Researcher: How does a small helical binder cover a greasy stretch of helix while also suiting the charged side chains around it? That is the problem posed by this site on a DUF2508 family protein from Bacillales.

The target sequence is: MDLKSINFEIAKEKACIDDLLNMIRMHTQDGRIDLAIARNRDMLRSLERVQKLENQRRFYLTIHDLSKRGILCEVVKRCESLNGAS

The starting minibinder, 66 residues long, is: SPSEAADQLDLYRILKELFRLIGAPRARRRRALRRIRRRLRRIARRQPGDRAVRELLEIVRRLMRI

Backbone model:
């Protein structure tokens, strides 16, 4: 799982939400309130998915700050030194 | 020293575990982060002033807020 995959899933879900909003408007105008309610439930699930994906994105970016701080390289070098020294 | 070597291997395992948490459920991430923090605090007591341990603790603190 990488950042590109997370961003793709967010974009896909947001496009789905846009379609659902249009369907809710259409069904409401046509007096098909039961269908509008069903699409609103679908939209809630999609919004919850976006919230989870954005949380995942923040987690990913925060962990990858370790690379920017040089900590990944430092820890790996320490382990390589143990193999060579021992 | 064997104790210092064990701590360095533990830092490497902690790093790998952090990356595995990216896809984990929120409840599992929070439990794992608390466990990782305890392990890092123990290492920090044995190796005070270690920059890698200090930086890892800071990152874990930030992750626990997400």
């Amino acid at each position: 799982m990488d950042l590109k995959s997370i961003n793709f899933e967010i974009a896909k879900e947001k496009a789905c939400i846009d379609d659902l909003l249009n369907m809710i408007r259409m069904h409401t105008q046509d007096g098909r309130i039961d269908l509008a309610i069903a699409r609103n439930r679908d939209m809630l699930r999609s919004l919850e998915r976006v919230q989870k994906l954005e949380n995942q994105r923040r987690f990913y970016l925060t962990i990858h700050d370790l690379s920017k701080r040089g900590i990944l390289c430092e820890v790996v070098k320490r382990c390589e030194s143990l193999n060579g020294a021992s | 020293s064997p104790s210092e070597a064990a701590d360095q291997l533990d830092l490497y395992r902690i790093l790998k575990e952090l990356f595995r948490l990216i896809g984990a459920p929120r409840a599992r991430r929070r439990r794992a982060l608390r466990r990782i923090r305890r392990r890092l605090r123990r290492i920090a007591r044995r190796q005070p002033g270690d920059r890698a341990v200090r930086e890892l603790l800071e990152i874990v603190r930030r992750l626990m807020r997400i």

Modeller: The target offers hydrophobic residues such as Phe59, Ile63, Leu66 and Val75, alongside charged Asp65, Arg69 and Arg78. The binder meets them mainly with helices 1 and 3. All structures and binding outcomes here are computational estimates, and none has been measured. Each design is compared with its parent, the best design up to that point.

Researcher: What happens when the binder takes leucine 21 to tyrosine, leucine 33 to methionine and arginine 62 to threonine?

Modeller: Predicted affinity decreases sharply. In the parent, both leucines rest against target Phe59, while binder Arg62 touches target Thr62 and forms a salt bridge with Asp65. The new design has no reliable placement on the target, and the effects of the three swaps cannot be separated.

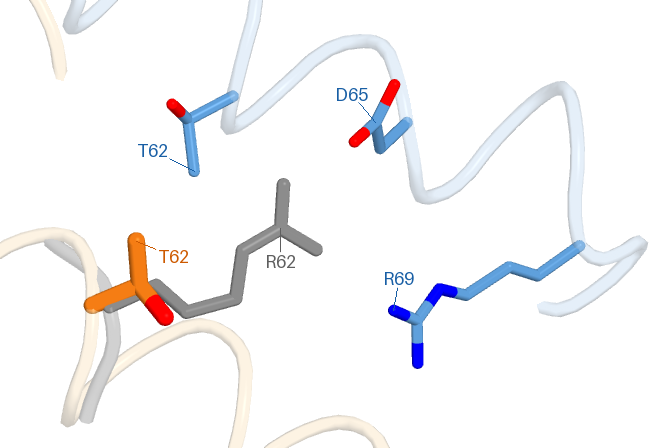
Arginine 62 to threonine, overlaid on the parent's pose, with the old side chain gray, the new one orange and target Thr62, Asp65 and Arg69 blue. Dashes in these pictures mark polar contacts in a single prediction; the discussion ignores those that don't recur across predictions.

Researcher: And leucine 21 to arginine alone?

Modeller: That is predicted to be very damaging. Binder Leu21 lies against target Phe59, and with arginine no convincing complex emerges. A long, charged side chain probably suits this hydrophobic spot poorly, since burying a charge is costly.

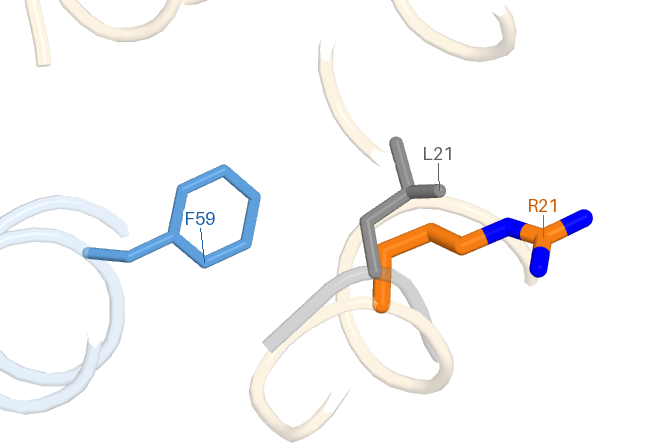
Leucine 21 to arginine, beside target Phe59.

Researcher: What about glutamine 8 to threonine, in helix 1?

Modeller: The modelled interaction gets stronger, and this design becomes the parent. Binder Gln8 hydrogen-bonds to target Arg78 and touches Leu82. Threonine gives up that bond but nestles against target Arg78, Cys79 and Leu82, suggesting that compact packing is worth more here. Elsewhere, binder Leu11 replaces Tyr12 against target Val75, and binder Glu58 gains a salt bridge to target Arg69.

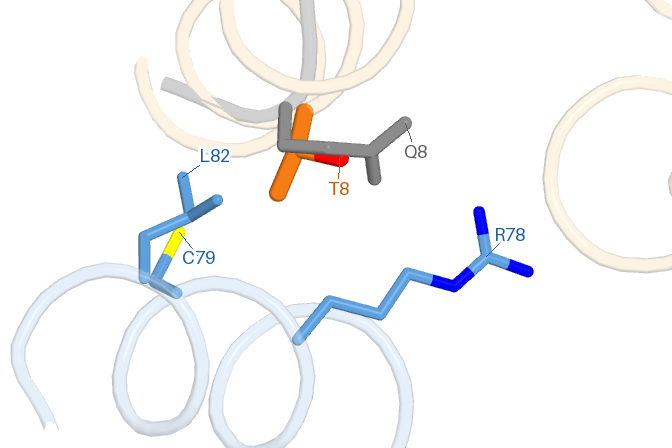
Glutamine 8 to threonine, with target Arg78, Cys79 and Leu82.

Researcher: How does a design fare with phenylalanine 19 to threonine, glutamate 55 to arginine and leucine 56 to glutamine?

Modeller: It is less likely to bind, by the model. In the parent, binder Phe19 covers target Ile63 and His64, binder Glu55 pairs with target Arg69, and binder Leu56 meets target Leu66 and Ile71. None of the replacements holds a consistent contact, and the binder shifts, losing packing at target Cys79 and Leu82. Reduced hydrophobic surface and charge repulsion could both contribute.

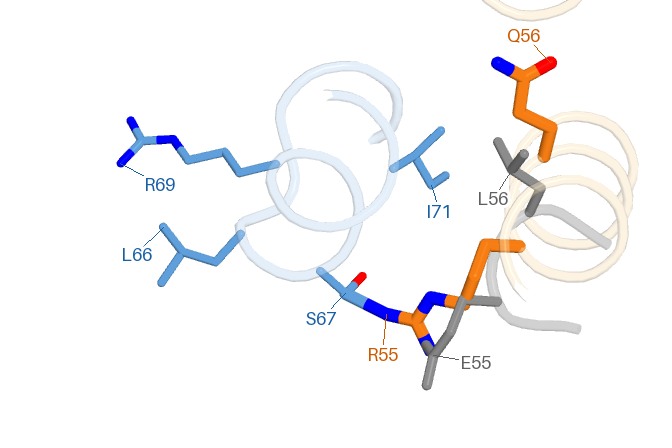
Glutamate 55 to arginine and leucine 56 to glutamine, near target Leu66, Arg69 and Ile71.

Researcher: Take tyrosine 12 to asparagine, arginine 29 to lysine and leucine 63 to proline.

Modeller: Together they are expected to hurt badly. The parent has binder Tyr12 on target Cys79, binder Arg29 hydrogen-bonded to target Asn55, and binder Leu63 against target Phe59, Thr62 and Ile63. The variant finds no dependable binding arrangement. Proline may disrupt helix 3, though its effect is not isolated.

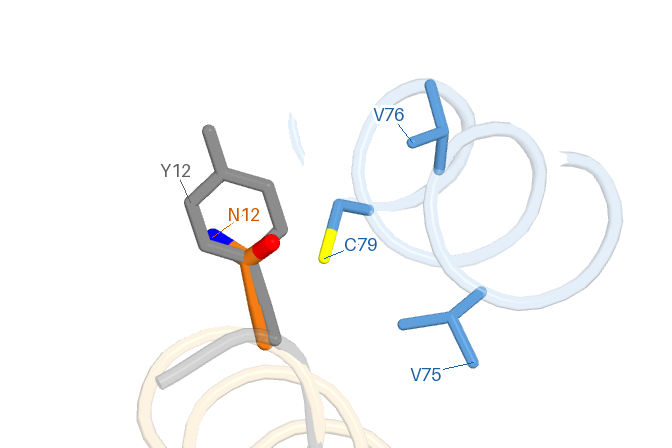
Tyrosine 12 to asparagine, overlaid on the parent's pose, with target Val75, Val76 and Cys79.

Researcher: What of leucine 15 to phenylalanine, alanine 52 to leucine and isoleucine 66 to methionine?

Modeller: Predicted affinity decreases. Binder Phe15 keeps target Leu72 and Val75 and adds Leu66 and Ile71. Binder Leu52 settles against a patch that alanine only grazes, and binder Met66 adds target Thr62. The contacts grow, so they do not explain the decline.

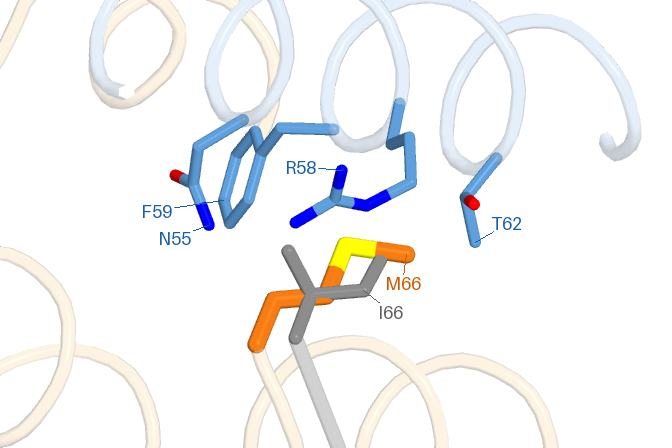
Isoleucine 66 to methionine, with target Asn55, Arg58, Phe59 and Thr62.

Researcher: And leucine 9 to glycine, phenylalanine 19 to serine and leucine 21 to valine?

Modeller: The modelled interaction gets much weaker. Binder Gly9 loses target Leu82, binder Ser19 loses target Ile63 and His64, and binder Val21 hardly reaches target Phe59. Shrinking all three side chains likely strips too much hydrophobic surface from helix 1.

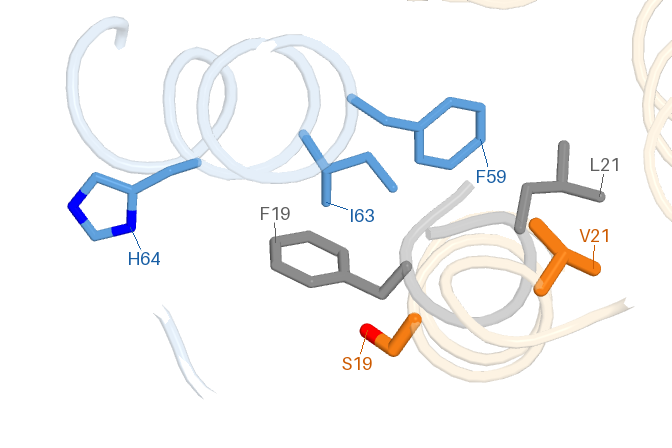
Phenylalanine 19 to serine and leucine 21 to valine, with target Phe59, Ile63 and His64.

Researcher: What comes of phenylalanine 19 to tyrosine, isoleucine 22 to valine and arginine 35 to glycine?

Modeller: The combination is predicted to be advantageous, and all three swaps carry forward. Binder Tyr19 keeps target Ile63 and trades His64 for Tyr60. Binder Val22 keeps target Tyr60 and trades Ile63 for Gln56, while binder Leu18 now reaches target Ile63. Binder position 35 makes no lasting contact either way. Helix 1 may fit better after this rearrangement, but no single swap can take the credit.

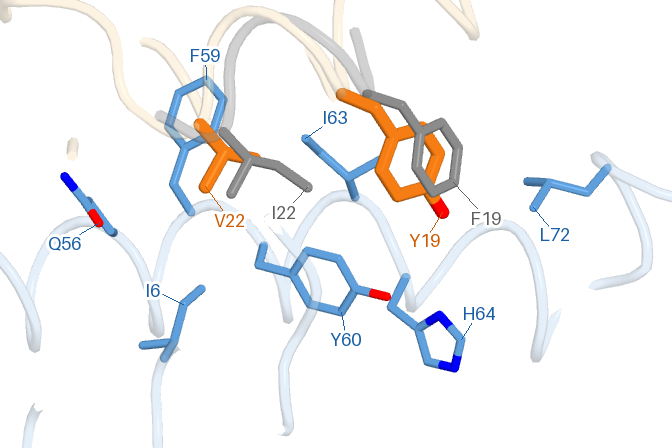
Isoleucine 22 to valine and phenylalanine 19 to tyrosine, with target Gln56, Tyr60, Ile63 and His64.

Researcher: At the binder's C terminus, what does isoleucine 66 to tyrosine do?

Modeller: It is expected to hurt. Both residues lie against target Arg58 and Phe59, and both hydrogen-bond through their backbone to target Asn55. With the same partners retained, the contacts offer no explanation.

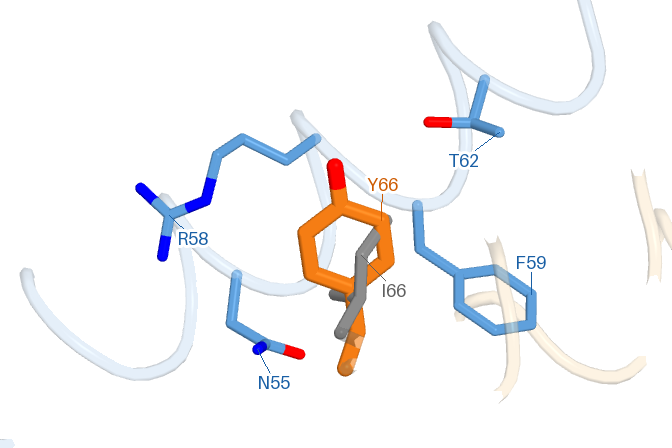
Isoleucine 66 to tyrosine, beside target Asn55, Arg58 and Phe59.

Researcher: Consider leucine 15 to valine, tyrosine 19 to phenylalanine and isoleucine 59 to valine.

Modeller: By the model, this design is less likely to bind. Binder Val15 keeps target Leu72 but loses Val75. Binder Phe19 retains target Tyr60 and Ile63 and adds Leu72, and binder Val59 still meets target Thr62 and Leu66. The shorter valines may pack less fully, though the missing hydroxyl could also matter.

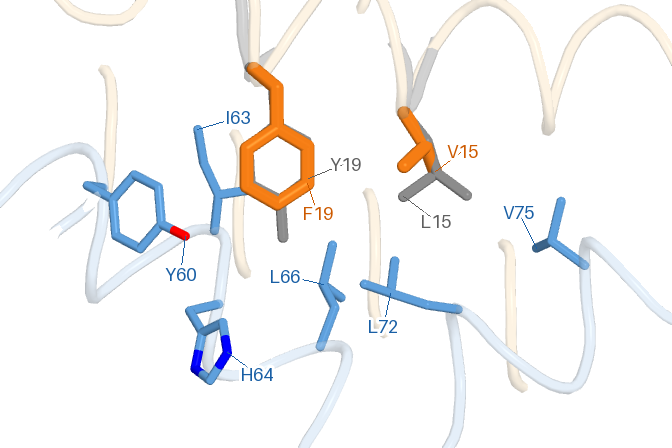
Tyrosine 19 to phenylalanine and leucine 15 to valine, with target Tyr60, Ile63, Leu72 and Val75.

Researcher: How about leucine 18 to tryptophan, leucine 21 to tyrosine and arginine 51 to tyrosine?

Modeller: That set is predicted to be severely damaging. The parent's Leu18 and Leu21 cover target Ile63 and Phe59 respectively, and its Arg51 hydrogen-bonds to the backbone of target Arg69. The variant cannot be placed with any certainty, so crowding by the large rings is only a plausible guess.

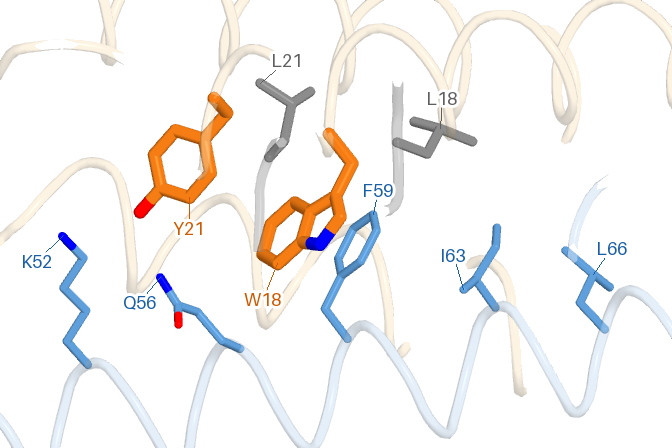
Leucine 18 to tryptophan and leucine 21 to tyrosine, with target Gln56, Phe59 and Ile63.

Researcher: And leucine 15 to isoleucine, glycine 23 to valine and leucine 56 to isoleucine?

Modeller: Predicted affinity increases, making this the new parent. Binder Ile15 holds on to target Leu72 and Val75. Where binder Gly23 only brushes target Gln56, valine reaches target Met1, and binder Ile56 touches target Ile71 as well as Leu66. Modest additions to hydrophobic packing may account for the joint gain.

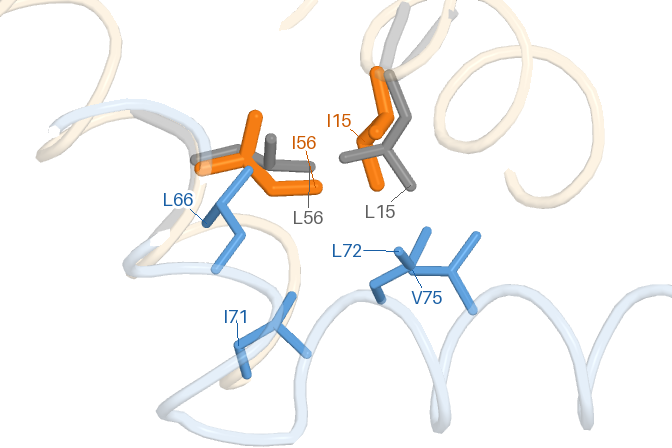
Leucine 15 to isoleucine and leucine 56 to isoleucine, with target Leu66, Ile71, Leu72 and Val75.

Researcher: What follows from tyrosine 19 to phenylalanine, valine 22 to isoleucine and isoleucine 56 to leucine?

Modeller: The modelled interaction gets weaker with these starting residues restored. Binder Phe19 exchanges target Tyr60 for His64, and binder Ile22 exchanges target Gln56 and Phe59 for Ile63. Binder Leu56 keeps the same partners. Meanwhile binder Leu18 loses target Ile63, and binder Ile59 loses target Thr62. This suggests that the tyrosine and valine pair seats helix 1 better, although the third swap may contribute.

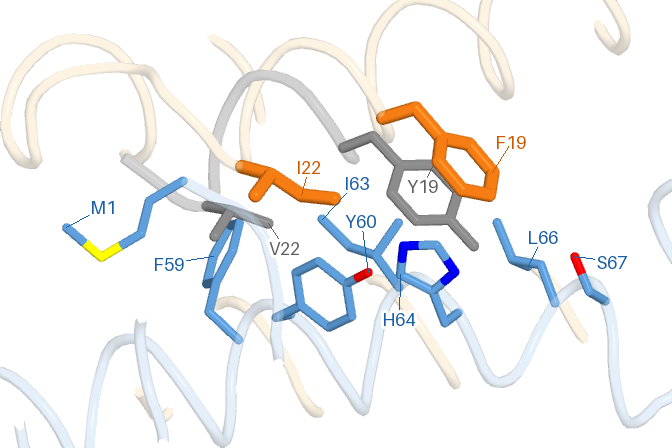
Valine 22 to isoleucine and tyrosine 19 to phenylalanine, with target Phe59, Tyr60, Ile63 and His64.

Researcher: In helix 3, what about isoleucine 59 to tryptophan?

Modeller: The design is far less likely to bind, by the model. Isoleucine sits against target Thr62 and Leu66. Tryptophan keeps both and extends to target Asp65 and Arg69, while binder Arg62 loses its packing against target Thr62. The bulky ring probably intrudes on the charged edge of the site.

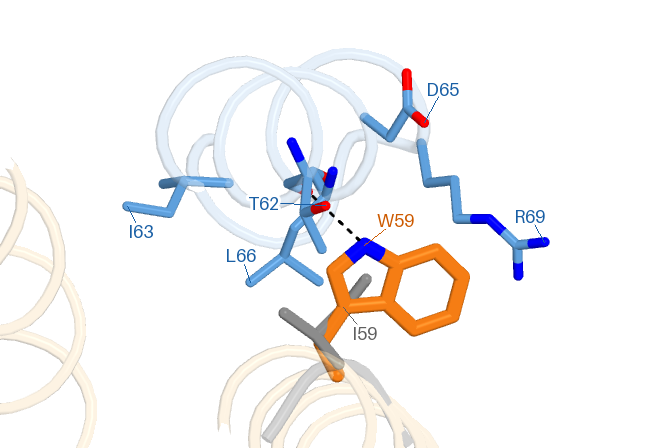
Isoleucine 59 to tryptophan, with target Thr62, Asp65, Leu66 and Arg69.

Researcher: And leucine 9 to isoleucine?

Modeller: That is predicted to be tolerated, with essentially no change, so the parent keeps its leucine. Either side chain touches target Leu82, and their similar size and greasiness presumably make them interchangeable here.

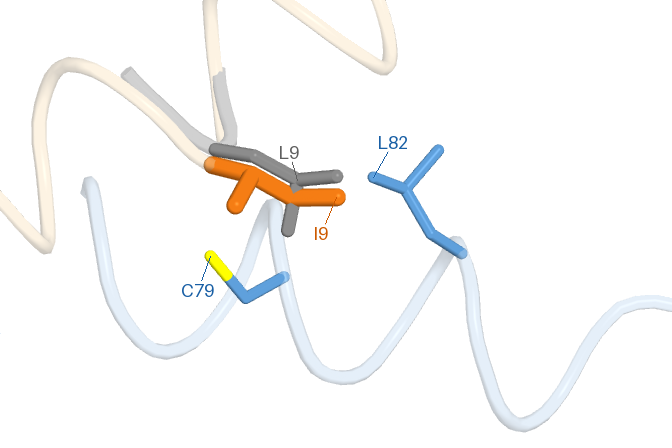
Leucine 9 to isoleucine, near target Cys79 and Leu82.

Researcher: What happens with isoleucine 15 to leucine, leucine 18 to isoleucine and leucine 63 to phenylalanine?

Modeller: Predicted affinity decreases greatly. All three positions keep their target partners, but binder Tyr19 loses target Tyr60, binder Val23 loses target Met1, and binder Arg29 loses its hydrogen bond to target Asn55. The altered shapes, perhaps the larger ring especially, may push neighbouring parts of the interface apart.

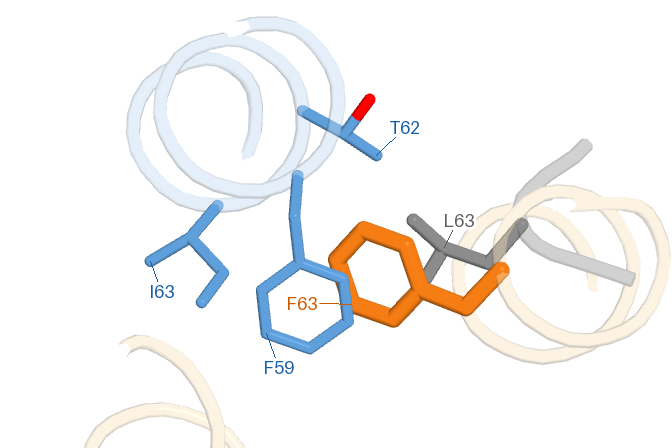
Leucine 63 to phenylalanine, against target Phe59, Thr62 and Ile63.

Researcher: What does valine 22 to proline do?

Modeller: It is expected to hurt a great deal. Binder Val22 touches target Gln56, Phe59 and Tyr60, whereas proline keeps no stable contact. Binder Leu18 loses target Ile63, binder Tyr19 moves from target Tyr60 to His64, and binder Val23 turns from target Met1 to Gln56 and Phe59. Proline cannot donate a backbone hydrogen bond, so it probably distorts this end of helix 1.

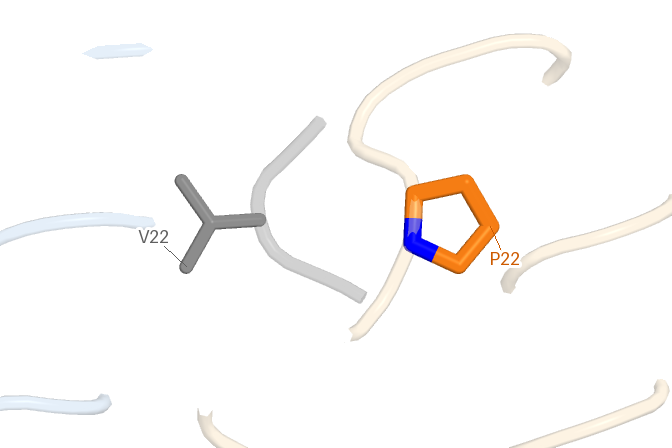
Valine 22 to proline, with the parent binder overlaid on the new pose.

Researcher: Which design comes out best overall?

Modeller: The one combining glutamine 8 to threonine, leucine 15 to isoleucine, phenylalanine 19 to tyrosine, isoleucine 22 to valine, glycine 23 to valine, arginine 35 to glycine and leucine 56 to isoleucine. Its predicted affinity is far above that of the start, and its interface is modelled with confidence.

Its sequence is: SPSEAADTLDLYRIIKELYRLVVAPRARRRRALRGIRRRLRRIARRQPGDRAVREILEIVRRLMRI

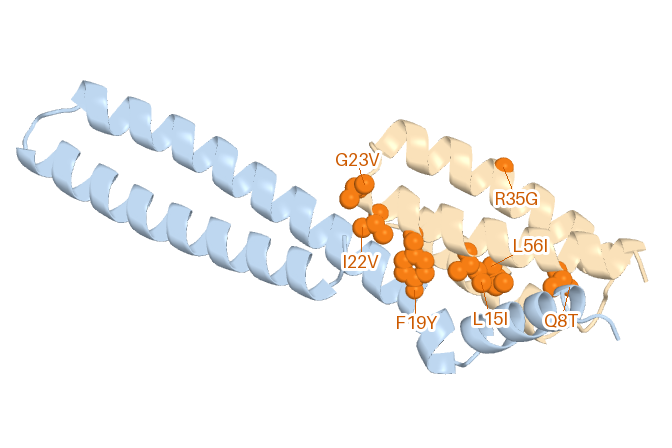
The whole final complex, with the target pale blue, the binder pale orange and side chains that differ from the start as orange spheres.

Researcher: So what does this target want from a binder?

Modeller: The predictions favor a closely fitted hydrophobic face, mostly of medium-sized aliphatic side chains. Binder Leu21, Leu33, Leu63 and Ile66 surround target Phe59. Binder Leu18, Tyr19 and Val22 cover target Tyr60 and Ile63, with binder Val23 reaching target Met1. Binder Ile15, Ile56 and Ile59 engage target Leu66, Ile71, Leu72 and Val75 between them. Near target Leu82, a compact threonine is preferred at binder position 8, and either leucine or isoleucine serves at 9.

Around that face, the favored design pairs binder Asp50 with target Arg78, binder Glu55 and Glu58 with target Arg69, and binder Arg62 with target Asp65. These pairs are not examined singly, and many of the hydrophobic preferences also rest on grouped swaps.

The clearest predicted penalties, from single swaps in the binder, are for arginine at 21, proline at 22, tryptophan at 59 and, less severely, tyrosine at 66. Grouped swaps also argue against trading the hydrophobic anchors for tiny or polar residues. Larger side chains can touch more of the target and still lower predicted affinity, so the predictions favor fit over bulk.